A nanobody against a Streptomyces DUF2087 domain

This site on a DUF2087 domain-containing protein from Streptomyces poses a problem of mixed chemistry: a helical surface rich in alanine, valine and leucine lies beside charged and polar side chains. A nanobody has to cover the greasy part without stranding the charges. All structures and binding effects here are inferred by computation, not observed.

The target sequence: MLWRFSEGEGEMTEKPLTHKQALAAVIQALGGTWDTERAVLALRVAGYRPADDEAAGKEARRNLRELAQDGVIVRPDPDQAVYRPA

The starting nanobody: QVQLQESGGGLVQAGGSLRLSCAASGSISNIFATGWYRQAPGKEREFVATINSDGRTDYADSVKGRFTISRDNAKNTVYLQMNSLKPEDTAVYYCAVAQLRGGNWADLRLYWGQGTQVTVSS

Predicted complex (target, then binder):
Amino acid sequence: MLWRFSEGEGEMTEKPLTHKQALAAVIQALGGTWDTERAVLALRVAGYRPADDEAAGKEARRNLRELAQDGVIVRPDPDQAVYRPA
Amino acid sequence: QVQLQESGGGLVQAGGSLRLSCAASGSISNIFATGWYRQAPGKEREFVATINSDGRTDYADSVKGRFTISRDNAKNTVYLQMNSLKPEDTAVYYCAVAQLRGGNWADLRLYWGQGTQVTVSS
Repeated sequence: MLWRFSEGEGEMTEKPLTHKQALAAVIQALGGTWDTERAVLALRVAGYRPADDEAAGKEARRNLRELAQDGVIVRPDPDQAVYRPA
Repeated sequence: QVQLQESGGGLVQAGGSLRLSCAASGSISNIFATGWYRQAPGKEREFVATINSDGRTDYADSVKGRFTISRDNAKNTVYLQMNSLKPEDTAVYYCAVAQLRGGNWADLRLYWGQGTQVTVSS
């Protein structure tokens, strides 16, 4: 199985993925457990260049919370900020 | 494009060990993670293990303590050491590479190997 956002088009898409969309795609594709640090790594590898570590962490946490609100990921232990695919 | 070559599968008796390899070549910049997944006949493909570009690892509960994922950066190769193998580990094992890009080029690209058969006899 091959899954790529850019594969279905002869040209690059005109609208890049949001951080939320990119995180959703990679979490669903890879599975496993996801915390703030792993989400920051994924965003940085995808080209995100935050002002500092605090900004990076805030961006990652916001996107993880929104994905959980959307039902894309779940937080199995409410006492830990660790997520898994729904 | 990223090309993946898996190797190391085979037939082994319960309690035995195998080491799978996944060699990556091509446009291998911006890799976020490499992972191993498996699919047994009649079952959905399942997560086995991942190693992130920063070296962090994650494992499915069913393999923790028995399987170890590792990476040799000089060879662009990721390994899965499988110890204490059980008949329920029988499956086709696939490696996958997740490549992420940002900005106007942001996309997720997921590349899969062809799979290598692991058969564990009792």

Numbering runs sequentially along each chain, not by an antibody scheme. At the start, the binder's CDR1 and CDR3 loops cover the hydrophobic surface, while CDR2 faces the target's Thr33, Glu37 and Arg38.

The first mutant has phenylalanine in place of Ala106, a CDR3 residue that grazes the target's Pro16 and Leu17. Predicted affinity rises, making this the running best. Phe106 packs against target Leu17, His19, Ala22, Leu43 and Ala46 and forms a backbone hydrogen bond with Leu17, probably filling space that a methyl group cannot reach.

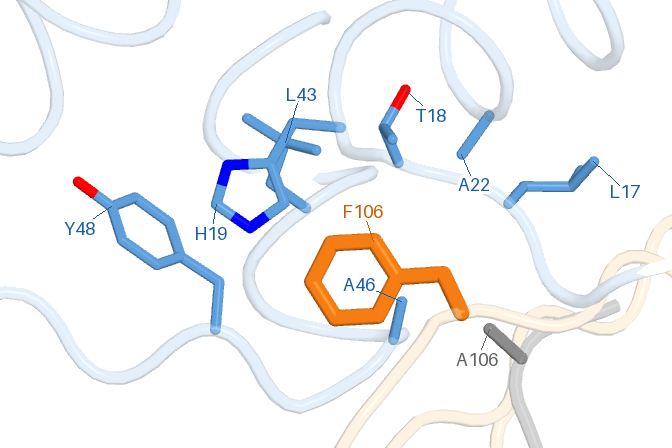
Phenylalanine in place of Ala106 near target Leu17, His19 and Leu43, with the old side chain gray, the new one orange and target residues blue. Each close-up shows one of several predicted models, with close polar atoms joined by dashes; the text follows the consensus of the predictions, so the two can differ.

Next, phenylalanine goes in place of both Asp58, which hydrogen-bonds to target Thr33 from CDR2, and Leu108, which lies on target Ala25 and Val26 from CDR3. Computed binding goes down sharply. Phe108 adds target Ala29, but Phe58 rests against Arg38, the Thr33 bonds vanish, and the binder's Asn52 loses its bond to Arg38. Disrupting that polar network is the likelier cause.

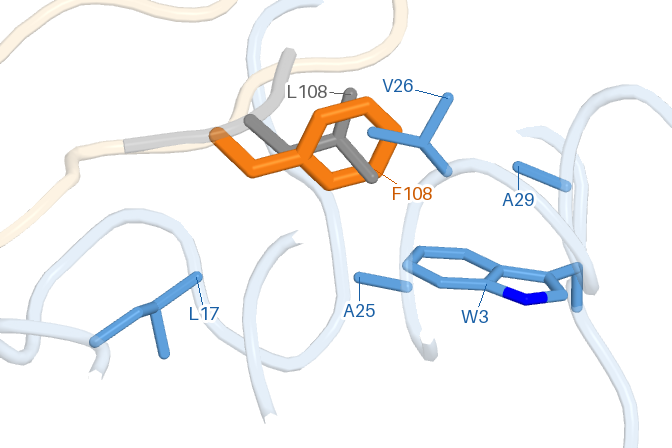
Phenylalanine in place of Leu108, with target Ala25, Val26 and Ala29.

Phenylalanine in place of Leu108 is then paired with phenylalanine in place of Trp105, which rests on target Pro16. Predicted affinity holds about level, and neither is kept. Phe108 again reaches Ala29, while Phe105 only brushes target Glu14, so gains and losses may cancel.

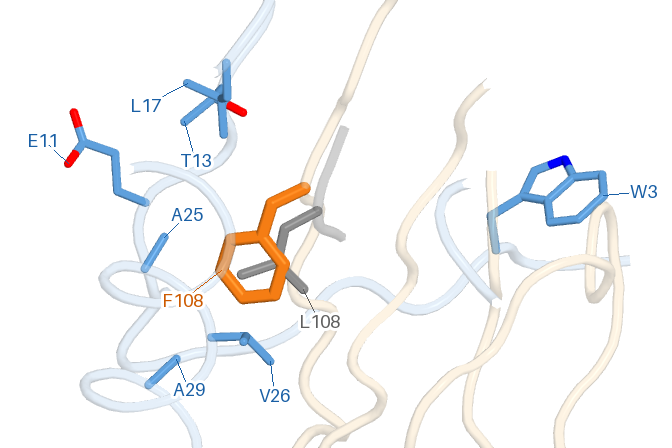
Phenylalanine in place of Leu108, with target Leu17, Ala25, Val26 and Ala29.

Another mutant combines phenylalanine in place of Leu108 with phenylalanine in place of Leu100, a CDR3 residue on target Ala42 and Ala46. It is a better predicted binder and becomes the running best. The nanobody resettles, with Phe100 across target Ala22, Val26, Val45 and Ala46 and Phe108 on Ala25, Val26 and Ala29, while Phe106 gives up most of its packing. Broad rings plausibly suit a surface of short side chains, though the credit belongs to the pair.

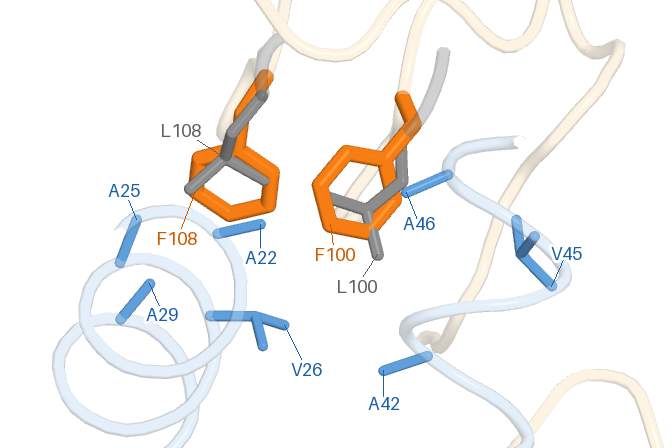
Phenylalanine in place of Leu100 and Leu108, with target Ala22, Val26, Ala29 and Val45.

Leucine in place of that Phe100 comes with glycine in place of Phe106, now only skimming target residues 15 to 17. The calculation disfavors the pair. In a shifted pose, Leu100 reaches target Ala42, Val45 and Ala46 but misses Ala22 and Val26. Lost coverage may explain this, as may a floppier loop.

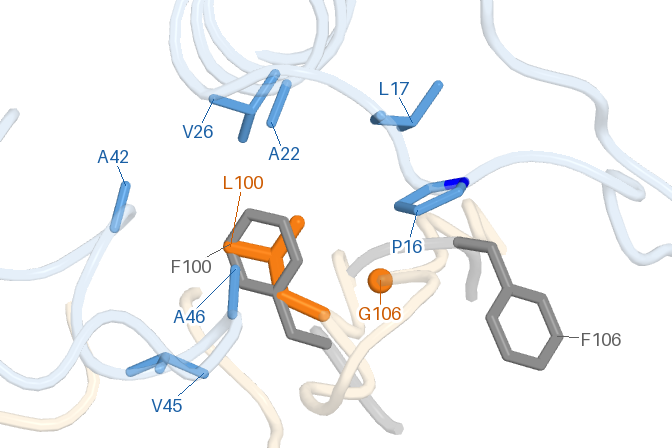
Leucine in place of Phe100 and glycine in place of Phe106, with target Leu17, Ala22 and Val26.

Returning to the running best, isoleucine goes in place of Phe100 and valine in place of Asn104, a CDR3 residue glancing off target Ala46. Predicted affinity falls. Ile100 misses Ala22, CDR3 picks up contacts near the target's N-terminus, and the binder's Thr50 and Asp58 let go of Arg38. The altered pose seems to cost more than it gains.

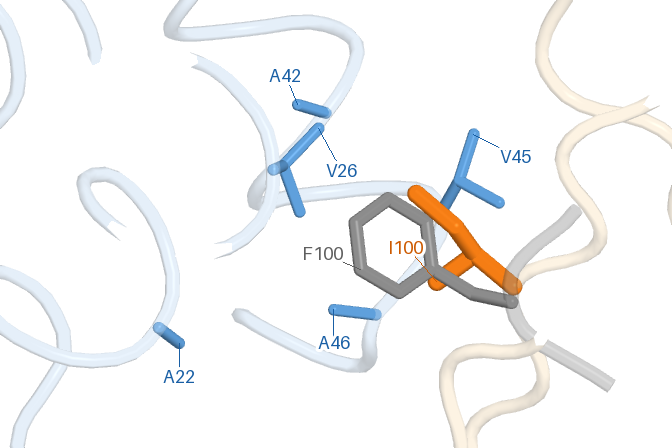
Isoleucine in place of Phe100, with target Ala22, Val26, Val45 and Ala46.

Isoleucine in place of Phe100 is also tried with phenylalanine in place of Leu110, which touches target Ala29 from CDR3. This is a poorer predicted binder. Phe110 extends to target Leu30, but the pose moves and Ile100 lacks the Ala22 and Val45 contacts, which may outweigh that addition.

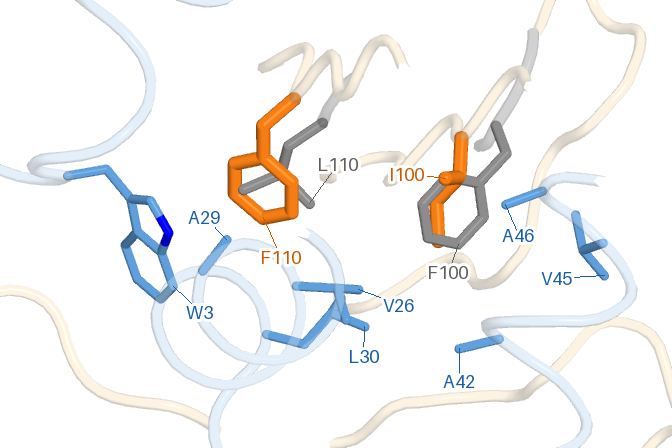
Isoleucine in place of Phe100 and phenylalanine in place of Leu110, with target Val26, Ala29 and Leu30.

Glutamate in place of Phe100 tests that ring's seat among the target's alanines and valines with a single replacement. It is predicted to diminish binding greatly. Glu100 retains only Val45, and as the binder moves, its Phe32 loses target Val26 and Trp34. A carboxylate is costly to strip of water, and this patch probably offers nothing in return.

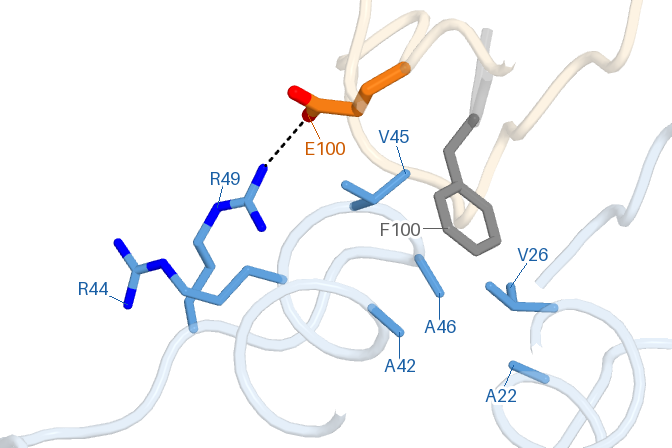
Glutamate in place of Phe100, with target Val26, Ala42, Val45 and Ala46.

In CDR2, glycine goes in place of Asp54, which leans on target Leu41, and asparagine in place of Asp58, which bonds to Thr33 and now forms a salt bridge with Arg38. Computed binding drops steeply. No reliable pose emerges, so contacts cannot explain it, though removing two acids near an arginine may contribute.

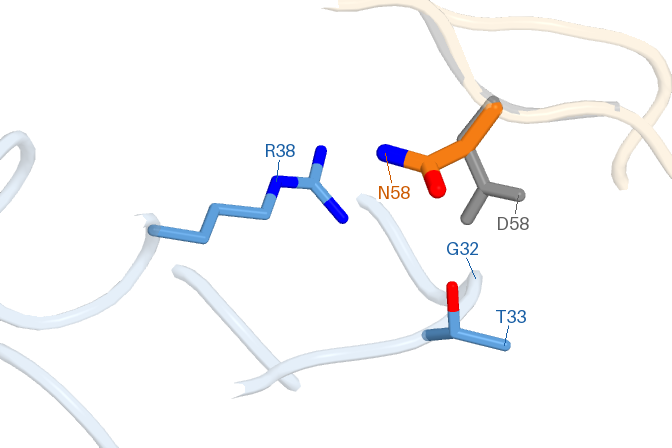
Asparagine in place of Asp58, laid onto the earlier design's pose, with target Gly32, Thr33 and Arg38.

The same asparagine in place of Asp58 is next combined with aspartate in place of Asn52, which hydrogen-bonds to target Arg38 and packs against it and Leu41. The calculation favors this mutant, the new running best. Asp52 takes over the Arg38 salt bridge and Asn58 keeps a bond to Thr33, although the binder's Arg56 parts from target Glu37. The charge may simply be better placed at 52; asparagine at 58 is evidently tolerable in this company.

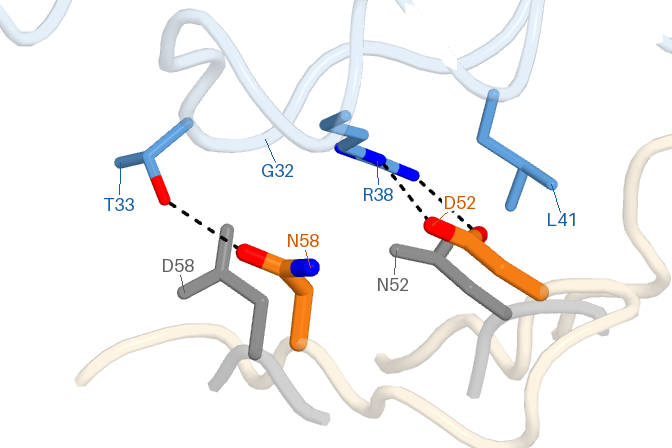
Aspartate in place of Asn52 and asparagine in place of Asp58, with target Thr33, Arg38 and Leu41.

In CDR1, aspartate goes in place of Phe32, which nestles among target Val26, Leu30, Trp34, Leu41, Ala42 and Val45. Predicted affinity falls a long way, and the model finds no dependable pose. Presumably a small charged group cannot stand in for a ring in so oily a pocket.

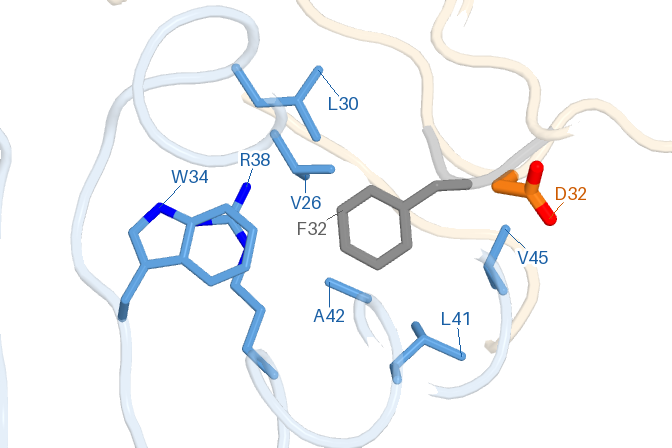
Aspartate in place of Phe32, with target Val26, Leu30, Trp34 and Leu41.

Tyrosine in place of Phe106 alters a residue now barely in reach of target Leu17. Computed binding is essentially unchanged, and phenylalanine stays. Tyr106 packs on Pro16 and Leu17, but this peripheral contact seems to add little.

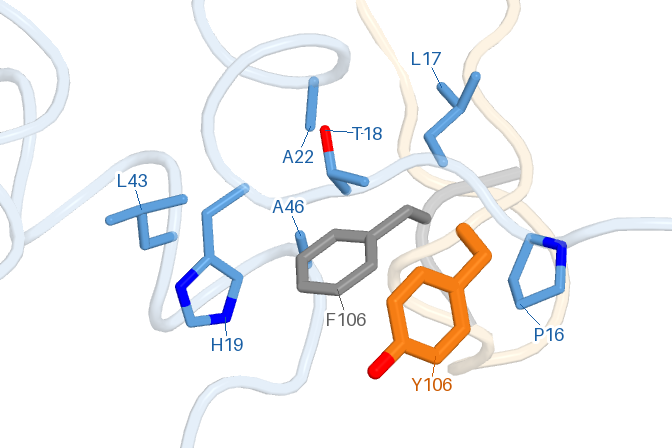
Tyrosine in place of Phe106, with target Pro16, Leu17 and His19.

Leucine in place of Phe100 and alanine in place of Phe106 restore two starting residues, one on the hydrophobic face and one beside target Leu17. The result is a poorer predicted binder. Leu100 again misses target Ala22 and Val26, and Ala106 makes only faint contact. The pattern points to the ring at 100, although both positions change.

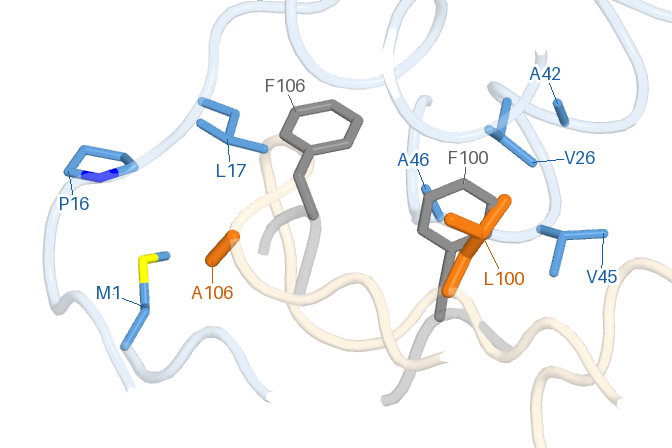
Leucine in place of Phe100 and alanine in place of Phe106, with target Leu17, Val26 and Ala42.

Tryptophan in place of Phe32 puts a larger ring into the pocket by target Leu30 and Trp34. The calculation strongly disfavors it. The ring touches the same residues, so contacts alone say little, but the pose shifts and the binder's Trp105 leaves target Gly47. The pocket may be too tight for an indole.

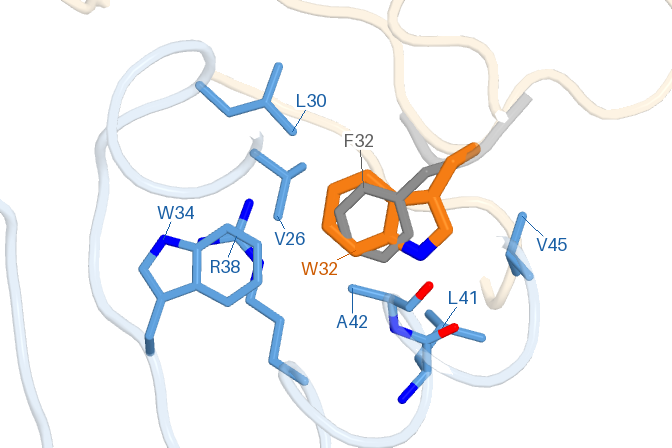
Tryptophan in place of Phe32, with target Val26, Leu30, Trp34 and Val45.

Glutamate in place of Asp107 lengthens a CDR3 residue with no stable hold on the target. Predicted affinity hardly moves, and the running best stands. Glu107 only grazes target Trp3 and Leu17, and the contacts gained by the binder's Arg56 and Trp105 bring no evident benefit.

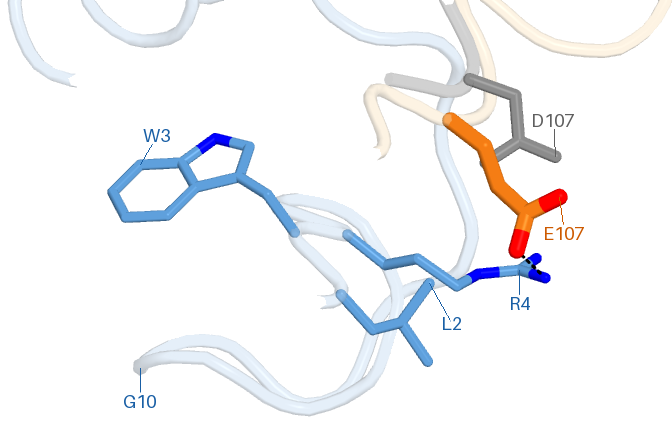
Glutamate in place of Asp107, with target Leu2, Trp3 and Arg4.

Serine in place of the same Asp107 removes the charge. Computed binding stays about the same, so aspartate remains. The pose shifts and Ser107 meets target Met12, but the position appears to matter little.

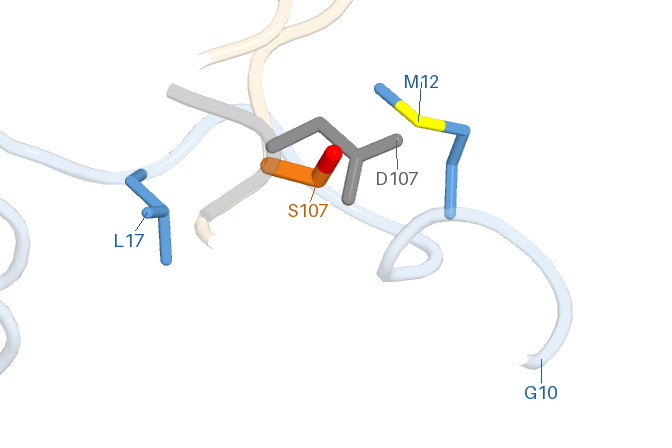
Serine in place of Asp107, with target Gly10, Met12 and Leu17.

Isoleucine in place of Asn104 changes another residue that now lacks a lasting target contact. The calculation is indifferent, and the replacement is dropped. Ile104 finds no steady partner either, so it probably buries nothing useful.

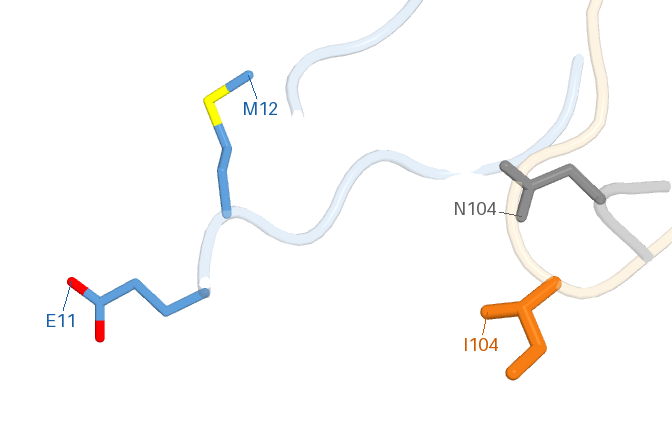
Isoleucine in place of Asn104, with target Glu11 and Met12.

Phenylalanine then goes in place of both Trp105, now on target His19, Ala46 and Gly47, and Leu110, on target Ala29. This is predicted to boost binding and becomes the running best. In an adjusted pose, Phe105 packs among target Leu17, His19, Ala22, Leu43, Ala46, Gly47 and Tyr48, with backbone hydrogen bonds to Leu17 and Ala46. The binder's Asn104 also bonds to the Ala46 backbone, and Phe110 adds Leu30. The smaller ring at 105 may seat more deeply, but both replacements appeared earlier in mutants with no predicted gain, so context probably matters.

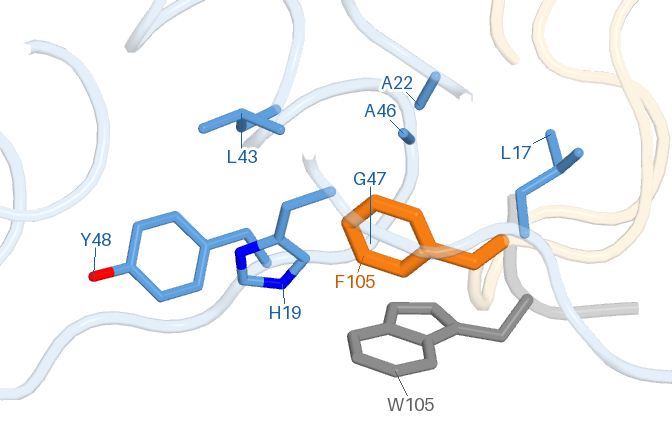
Phenylalanine in place of Trp105, with target Leu17, His19, Leu43 and Tyr48.

This mutant is the best overall, a far better predicted binder than the start, with a confidently modelled interface. It carries Asp52, Asn58 and phenylalanines at 100, 105, 106, 108 and 110.

Its sequence: QVQLQESGGGLVQAGGSLRLSCAASGSISNIFATGWYRQAPGKEREFVATIDSDGRTNYADSVKGRFTISRDNAKNTVYLQMNSLKPEDTAVYYCAVAQFRGGNFFDFRFYWGQGTQVTVSS

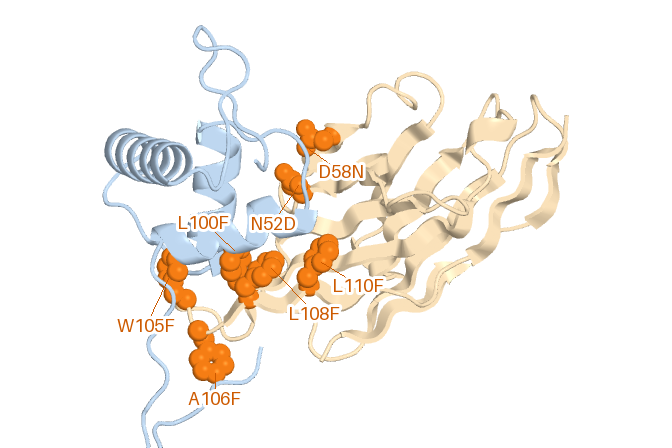
The final complex, target pale blue and binder pale orange, with side chains that differ from the start as orange spheres.

For this target, the predictions favor phenylalanine rings spread over the hydrophobic face: the binder's Phe32 in the pocket by target Leu30 and Trp34, Phe100 spanning Ala22 to Ala46, Phe105 between Leu17 and Tyr48, and Phe108 and Phe110 around Ala29. The support is most direct for 32 and 100, since the others arrive only in pairs. Beside them, the calculations favor a polar CDR2, with Thr50 and an acidic Asp52 engaging target Arg38. They disfavor acids at 32 or 100, tryptophan at 32, and the combinations that shrink 100, put a ring at 58 or remove both acids at 54 and 58. The single replacements tried at 104 and 107, and tyrosine at 106, offer no predicted gain.